# Fitting a minibinder to a greasy patch with a charged rim

A binding site that mixes oil and charge poses an awkward problem. Its hydrophobic side chains offer surface to bury, but the arginines and lysines around them give up water reluctantly, so a binder has to cover the first while accommodating the second. This is the situation on our target, an organic solvent tolerance ABC transporter substrate-binding protein from Nitrospirota, or possibly one domain of it.

Target sequence: MAVVKATLSDVFAILDNSKLQESEKRRRVEKIVATRFDYREMSKRTLASHWRGLTDPEQTKFVESFKVFLSDRYAGKIGDYAGEKVEYLGERMEGDYAEIRTKLVSSKTNYPLDYRLIKKEGKWYAYDLVVDGVSLVKNYRSQFDRIIRADSYDELVRRMTNRTLAEEQKAK

The starting design is a 72-residue minibinder: SSPLRRLLRFLFDFNYPFAEDMADSDDEDERFLAEAYANLDNMSEEELRAVLEAMRRMDARDSFYNSYDDDQ

Here is the predicted structure of the unmutated complex.
């Protein structure tokens, strides 16, 4: 709970700071998220059995591509932030796994936002986000599996790269 | 726009980066989501609820796989 609360508090403090331009908010939020999210664990769970078929260099490249891909997508939402607050609902722990349950609330918004965490070397890292019961990892797993089975792993990486480039062009 | 429409816009933008490819899926829920993505701004509140329920149904169907590991 404490590390998630501290991380969320830091993120929302950045988002609430009217003196920061959106590009600076994006940079600071991305830095915080990178220290608390285990993108390798997310990638492993998202690719599932396809992960085991990758070489070490391919795994490293996918993790970096996926990190950039996700970062660009949530960065596009920073401008949509409208002062929502986070209510902490509870937590559960089971071995090296934990789930932190929250609710995102404003006059216009009220939906569950849960975090799934894994403990590695004594520290907790997030590896999944669940928005109103819809898991990010599960959704990406299904879509990635479809692309890989229909075409190839290389096609998945190409399409992720194309989406990243498209998002960066819109930001200009 | 309605709170539910905003939630679904976020989910489509963030959780379904390749929603257009679902139009060719064998899964009826995936085909429904692809159509909903293209028409989200024109949907009624009842239709929006149906979209969210479809997303939850698809997520629940994958419940046999542990989100911590795909073959436990």

Every structure and change in binding here is a computed prediction, unconfirmed by measurement.

At the outset, the binder's first helix and the following loop lay F14, P17 and F18 against the target's hydrophobic surface, while polar residues from later helices meet the rim. Each trial mutates the incumbent, the best binder so far, and is judged against it.

## 1. E30R/R56E

After E30R/R56E, the predicted affinity for the target is lower. In the incumbent, E30 forms a salt bridge with the target's R146, and R56 forms one with the target's D132. Both charge reversals could turn attraction into repulsion, but the variant cannot be placed reliably, so its contacts are unknown. The starting design stays.

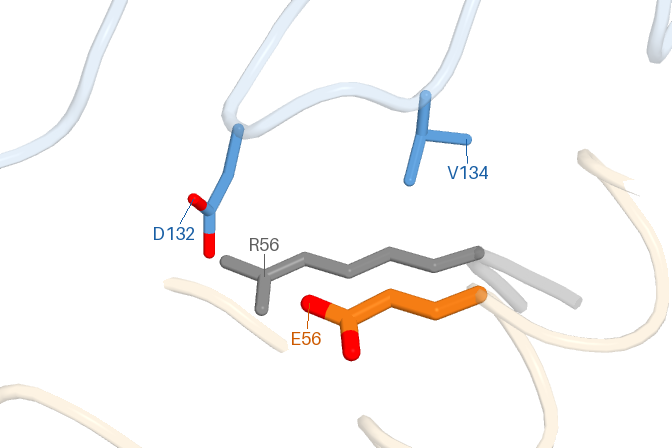
R56E near the target's D132 and V134, with the old side chain in gray, the new one in orange and target residues in blue. Each close-up shows one of several predicted models, with close polar atoms joined by dashes; the discussion ignores those that don't recur across predictions.

## 2. F18L/S63Q

If the binder is edited by F18L/S63Q, it is expected to bind less strongly. F18 nestles among the target's F69, F144, I147, R159, M160 and R163, whereas S63 only grazes the target's K138. A smaller leucine may underfill that pocket, though the paired mutation and an uncertain pose leave this a guess. Neither is kept.

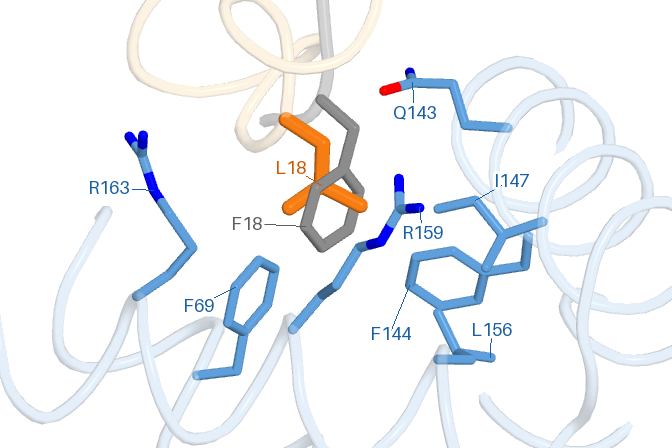
F18L among the target's F69, Q143, F144, I147, R159 and R163.

## 3. R56Q/F64Y

Binding-wise, the R56Q/F64Y variant is predicted to be improved. Glutamine keeps the hydrogen bond to the backbone of the target's D132 and gives up the salt bridge, while position 64 has no steady contact before or after. Elsewhere, the binder's D62 meets the target's K138, and its P17 leaves the target's R73. These contacts offer no clear reason for the gain. Both mutations enter the incumbent.

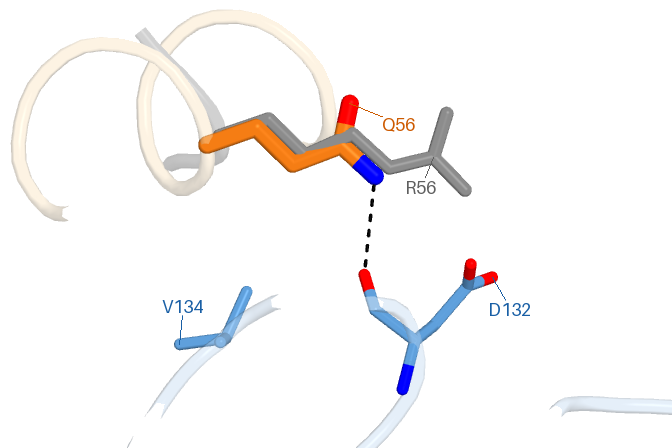
R56Q beside the target's D132 and V134.

## 4. M22Y

After M22Y, the computed affinity is higher. Methionine, in the second helix, hardly reaches the target's R146. Tyrosine lies against the target's Q143 and R146 and hydrogen-bonds to its S142, and a ring with a polar tip plausibly suits this stretch of long, polar side chains. The binder's D24 also gains a salt bridge to R146, and its Y65 meets the target's K138. M22Y is carried forward.

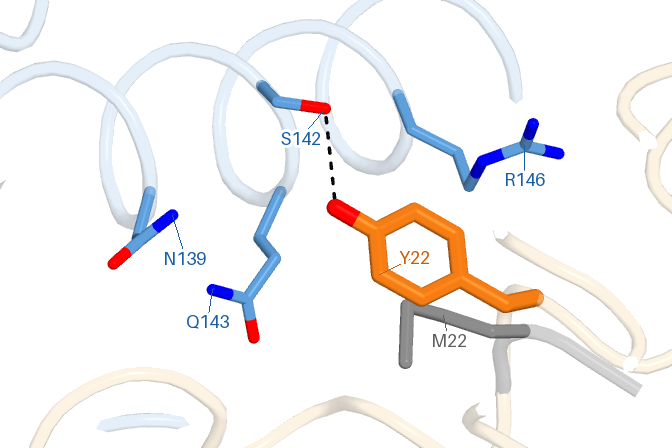
M22Y with the target's N139, S142, Q143 and R146.

## 5. D13G/D69Y

With D13G/D69Y, the binder is expected to bind about as strongly. Glycine retains the backbone hydrogen bond to the target's R73 but loses the salt bridge to its K77. In the last helix, Y69 rests on the target's A48 and S49, where aspartate only brushed its R52, and nearby contacts reshuffle. Gains and losses may cancel, and the incumbent stays.

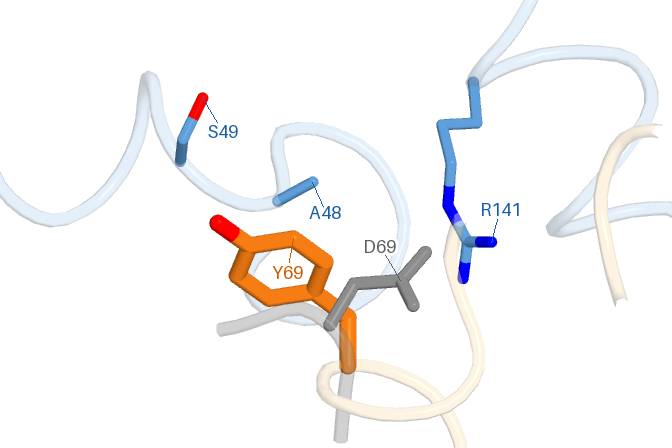
D69Y near the target's A48, S49 and R141.

## 6. N15H

For binding, the N15H variant is predicted to be essentially unchanged. Asparagine touches the target's L136 and N139; histidine spreads across its V131, V134, S135 and L136 and hydrogen-bonds to the V134 backbone. Meanwhile, the binder's D59 loses packing with the target's K138, and its D62 loses a salt bridge to the target's R141, perhaps offsetting the gain. The incumbent keeps N15.

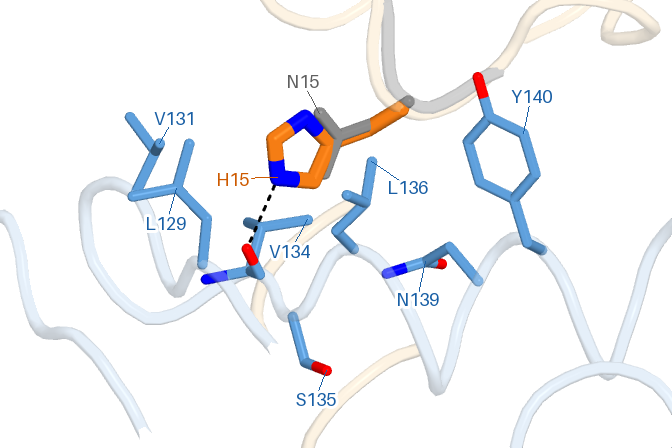
N15H beside the target's V131, V134, S135, L136 and N139.

## 7. F14D/Q56E

After F14D/Q56E, the predicted affinity is far lower. F14 normally sits among the target's L70, R73, Y74 and L136, and Q56 hydrogen-bonds to the target's D132. No dependable pose emerges for the variant. Burying an aspartate in a greasy pocket should be costly, as should placing glutamate beside D132, and either could contribute. Both are discarded.

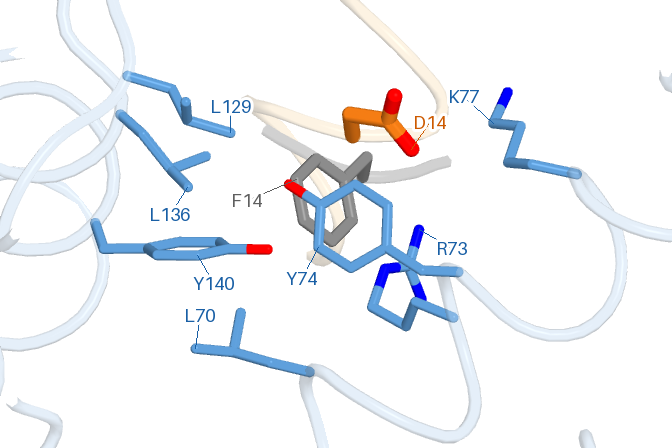
F14D among the target's L70, R73, Y74, L136 and Y140.

## 8. Y22L/Y65R

If edited by Y22L/Y65R, the binder is predicted to bind less strongly. Leucine loses the hydrogen bond to the target's S142 and scarcely reaches its R146, which also loses the salt bridge from the binder's D24. R65 finds no steady partner where tyrosine lay against the target's R116 and K138. The first change echoes trial 4, though the two effects cannot be separated. Both tyrosines stay.

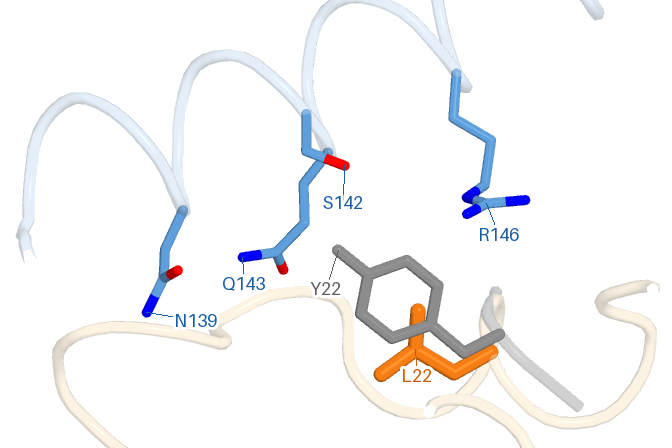
Y22L with the target's N139, S142, Q143 and R146.

## 9. D13E/L52M

Binding-wise, the D13E/L52M variant is modelled as about the same. Glutamate reproduces aspartate's salt bridge to the target's K77 and backbone hydrogen bond to its R73. Methionine, in the fourth helix, leans on the target's D132, which leucine only skimmed. These conservative swaps seem to add little, and the incumbent stands.

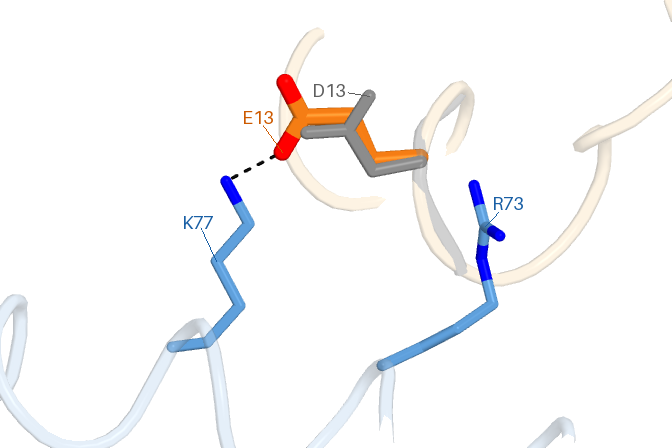
D13E beside the target's R73 and K77.

## 10. D59E/Y65M

After D59E/Y65M, the computed affinity is lower. E59 preserves the bonds to the target's S135 and K138 but slips off its V134, and M65 gives up tyrosine's contacts with the target's R116 and K138. The binder's D24 and D62 also lose their salt bridges to the target's R146 and R141. The cost may be spread over several positions, and neither mutation is kept.

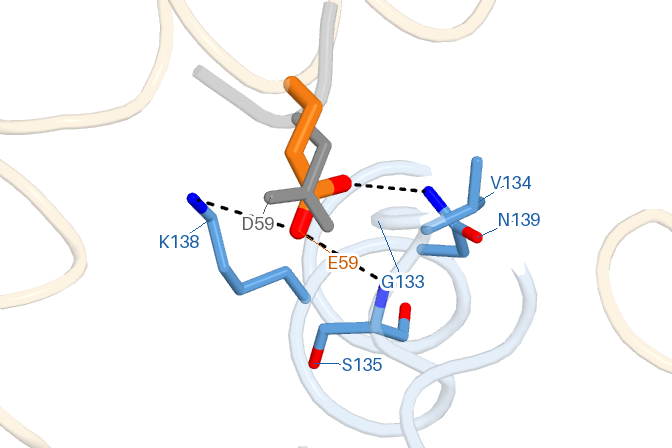
D59E near the target's V134, S135, K138 and N139.

## 11. Y16L/D62Y

With Y16L/D62Y, the binder is expected to bind more strongly. L16 still touches the target's N139 and Q143, though it drops the hydrogen bond to N139 and the contact with the target's V134. Y62 trades a salt bridge to the target's R141 for a seat against its K138 and S142, while the binder's Y65 leaves K138. Covering the rim with a ring may outweigh the lost polar bonds, but neither mutation is tested alone. The pair joins the incumbent.

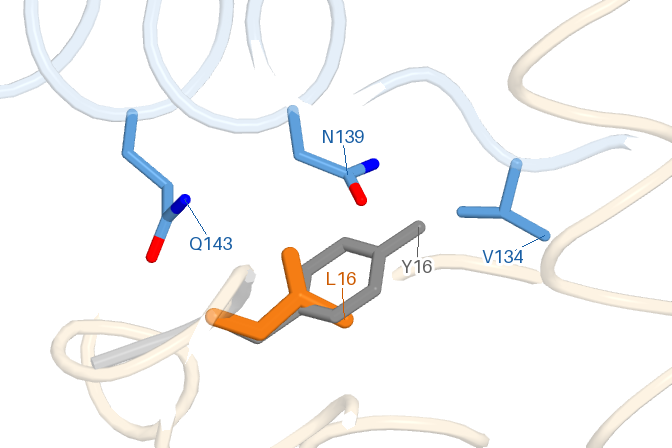
Y16L with the target's V134, N139 and Q143.

## 12. N15H/Y37K

In binding, the N15H/Y37K variant is predicted to be improved. Histidine again leaves the target's N139 to cover its V131 through L136 region and bond to the V134 backbone. This time the binder's D59 and Y62 take up N139, and its L11 gains contact with V134. K37 replaces a tyrosine with no steady contact and sits near the target's R163, a like charge that hardly explains a gain.

N15H alone was neutral in trial 6, so the difference could come from K37 or from the changed surroundings. Both mutations are carried forward.

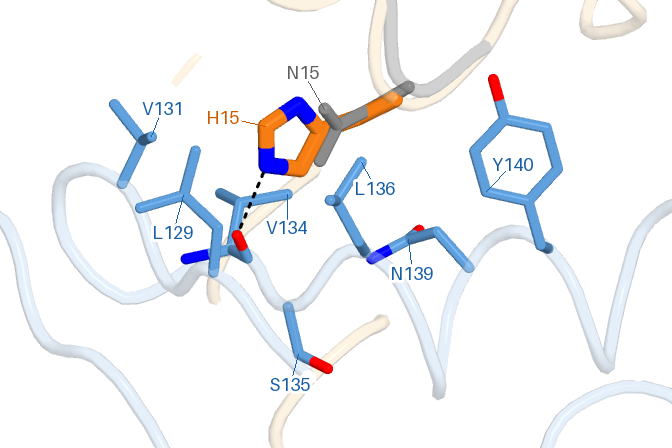
N15H among the target's V131, V134, S135, L136 and N139.

## 13. F14Y/L52M

After F14Y/L52M, the predicted affinity is lower. Tyrosine keeps most of phenylalanine's contacts but loses the target's L70, while M52 again leans on the target's D132. Since L52M was part of a neutral pair in trial 9, suspicion falls on the added hydroxyl, which may fit poorly in a hydrophobic pocket. The incumbent holds.

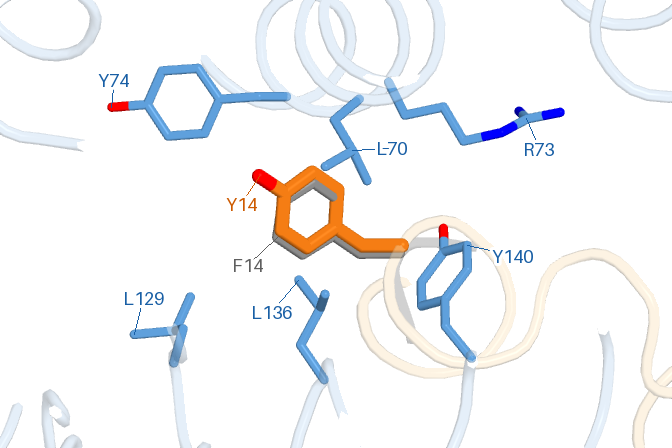
F14Y among the target's L70, R73, Y74, L136 and Y140.

## 14. L7S/D59E

If the binder is edited by L7S/D59E, it is expected to bind less strongly. Serine still touches the target's Y111 and adds a hydrogen bond to its D132, but offers less hydrophobic surface. E59 loses the salt bridge and backbone hydrogen bond to the target's K138, and the binder's Y62 loses contacts with the target's K138, N139 and S142. The longer acid may unsettle this network, although L7S could share the blame. Neither is retained.

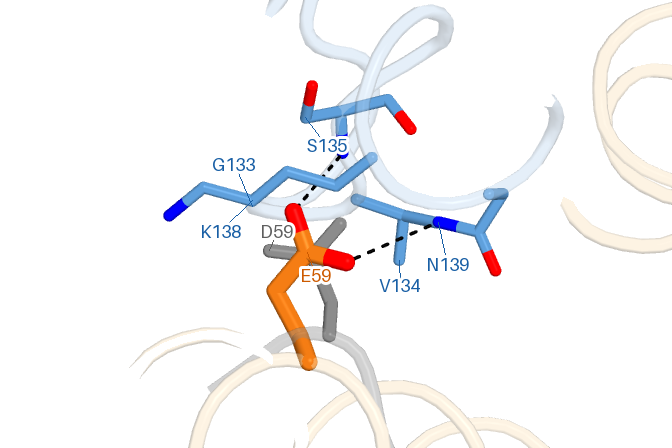
D59E beside the target's V134, S135, K138 and N139.

## 15. E30K/N66T

Binding-wise, the E30K/N66T variant is predicted to be impaired. E30 by now only brushes the target's S142 and R146, and lysine gains a hydrogen bond to S142. T66 grazes the target's R45 and Y97 where asparagine had no steady partner, and the binder's Y62 leaves the target's N139. Added positive charge near R146 may hurt, but the contacts do not settle it. The incumbent stays.

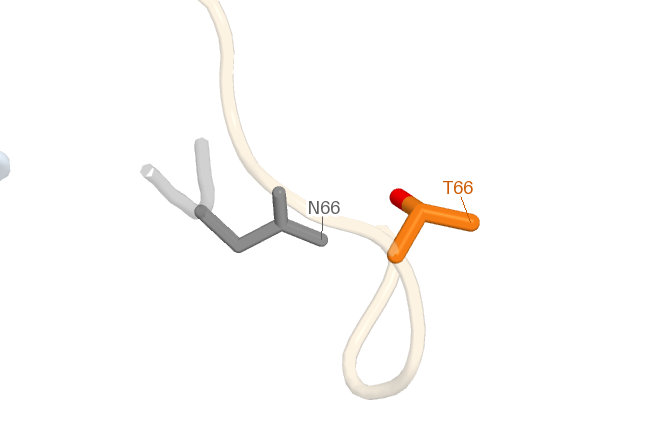
N66T, with the old binder laid onto the new pose and no target residue close enough to draw.

## 16. Y64R/Y65A

After Y64R/Y65A, the computed affinity is about the same. In the incumbent, these loop tyrosines rest on the target's K138 and R141, respectively, and neither replacement makes a steady contact. Their packing apparently counts for little in this version of the binder. The pair is not adopted.

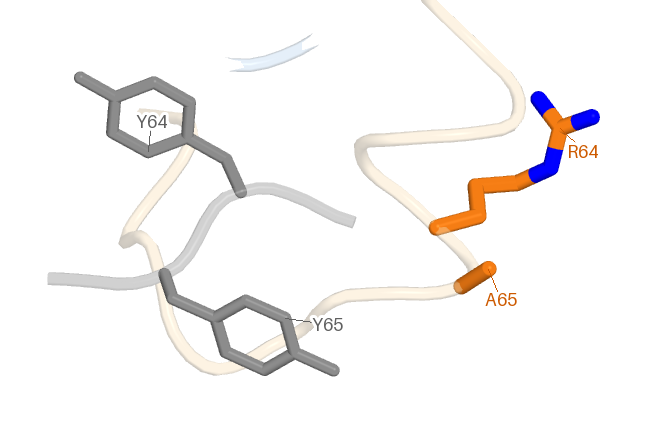
Y64R and Y65A, with the old binder laid onto the new pose and no target residue close enough to draw.

## 17. L7F

With L7F, the binder is predicted to bind less strongly. Leucine touches the target's Y111, and phenylalanine reaches its V131 and D132 as well. However, the binder's P3, L11 and F14 lose contact with the target's K108, V134 and L70, respectively. The larger ring seems to lever the first helix out of position. L7 stays.

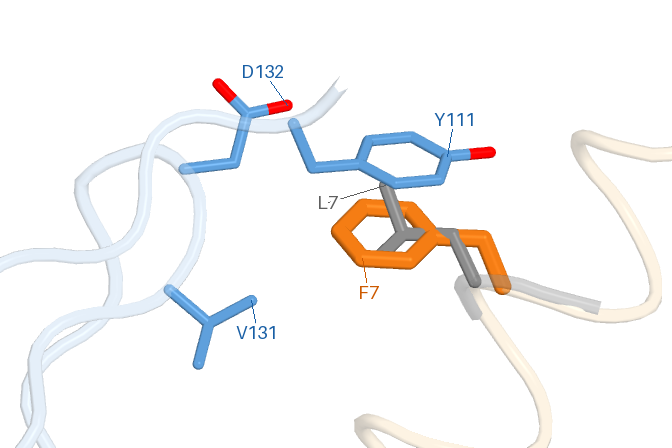
L7F against the target's Y111, V131 and D132.

## 18. S25E/D59I

For binding, the S25E/D59I variant is predicted to be severely impaired. E25 gains a salt bridge to the target's R146, which serine hardly reached, but the binder's D24 loses its own. Isoleucine touches the target's K138 and N139 yet makes none of aspartate's bonds to them or to the target's S135, and the binder's Y62 lets go of K138 and N139. Dismantling that polar network is the likelier cause. Both mutations are rejected.

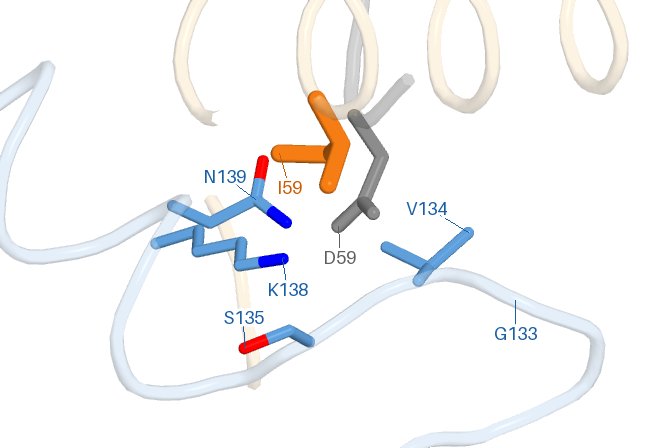
D59I near the target's V134, S135, K138 and N139.

## What this target wants

The best design is the incumbent from trial 12, carrying N15H/Y16L/M22Y/Y37K/R56Q/D62Y/F64Y. It has a confidently modelled interface and is predicted to bind far better than the start.

Final sequence: SSPLRRLLRFLFDFHLPFAEDYADSDDEDERFLAEAKANLDNMSEEELRAVLEAMQRMDARYSYYNSYDDDQ

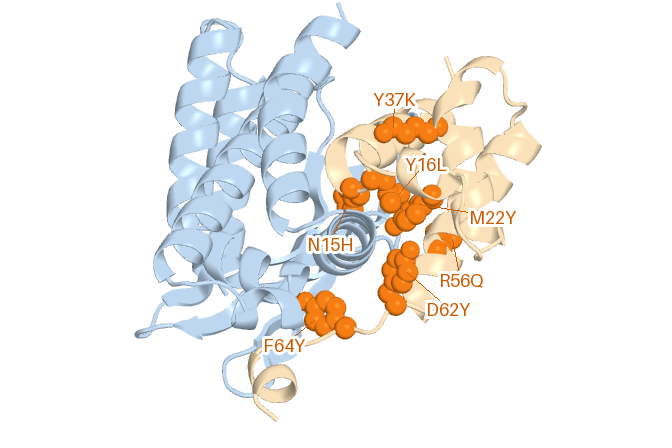
The final complex, with the target in pale blue, the binder in pale orange and side chains that differ from the start as orange spheres.

The predictions favor a hydrophobic center: binder F14 against the target's L70, Y74 and L136, and binder F18 against its F69, F144 and I147. Every replacement of these phenylalanines came with weaker predicted binding, though always alongside another mutation. Binder position 7 does best as leucine, and histidine at 15 can cover the target's V131 and V134.

On the rim, the predictions favor tyrosine at binder position 22, the clearest single gain, facing the target's S142, Q143 and R146. They also favor Y62 together with L16, and a short aspartate at 59 that bonds to the target's S135, K138 and N139. Neutral glutamine serves at 56, while the binder's E20, D21 and D24 pair with the target's R163, R159 and R146. Binder positions 13, 64 and 65 look more forgiving in the designs where changing them was neutral.

The changes to avoid, as far as these predictions go, are a polar group at binder position 14, extra bulk at 7, a smaller side chain at 18, a longer or nonpolar one at 59, an acid at 56 and a positive charge at 30. Above all, they favor new contacts that leave the neighboring ones intact.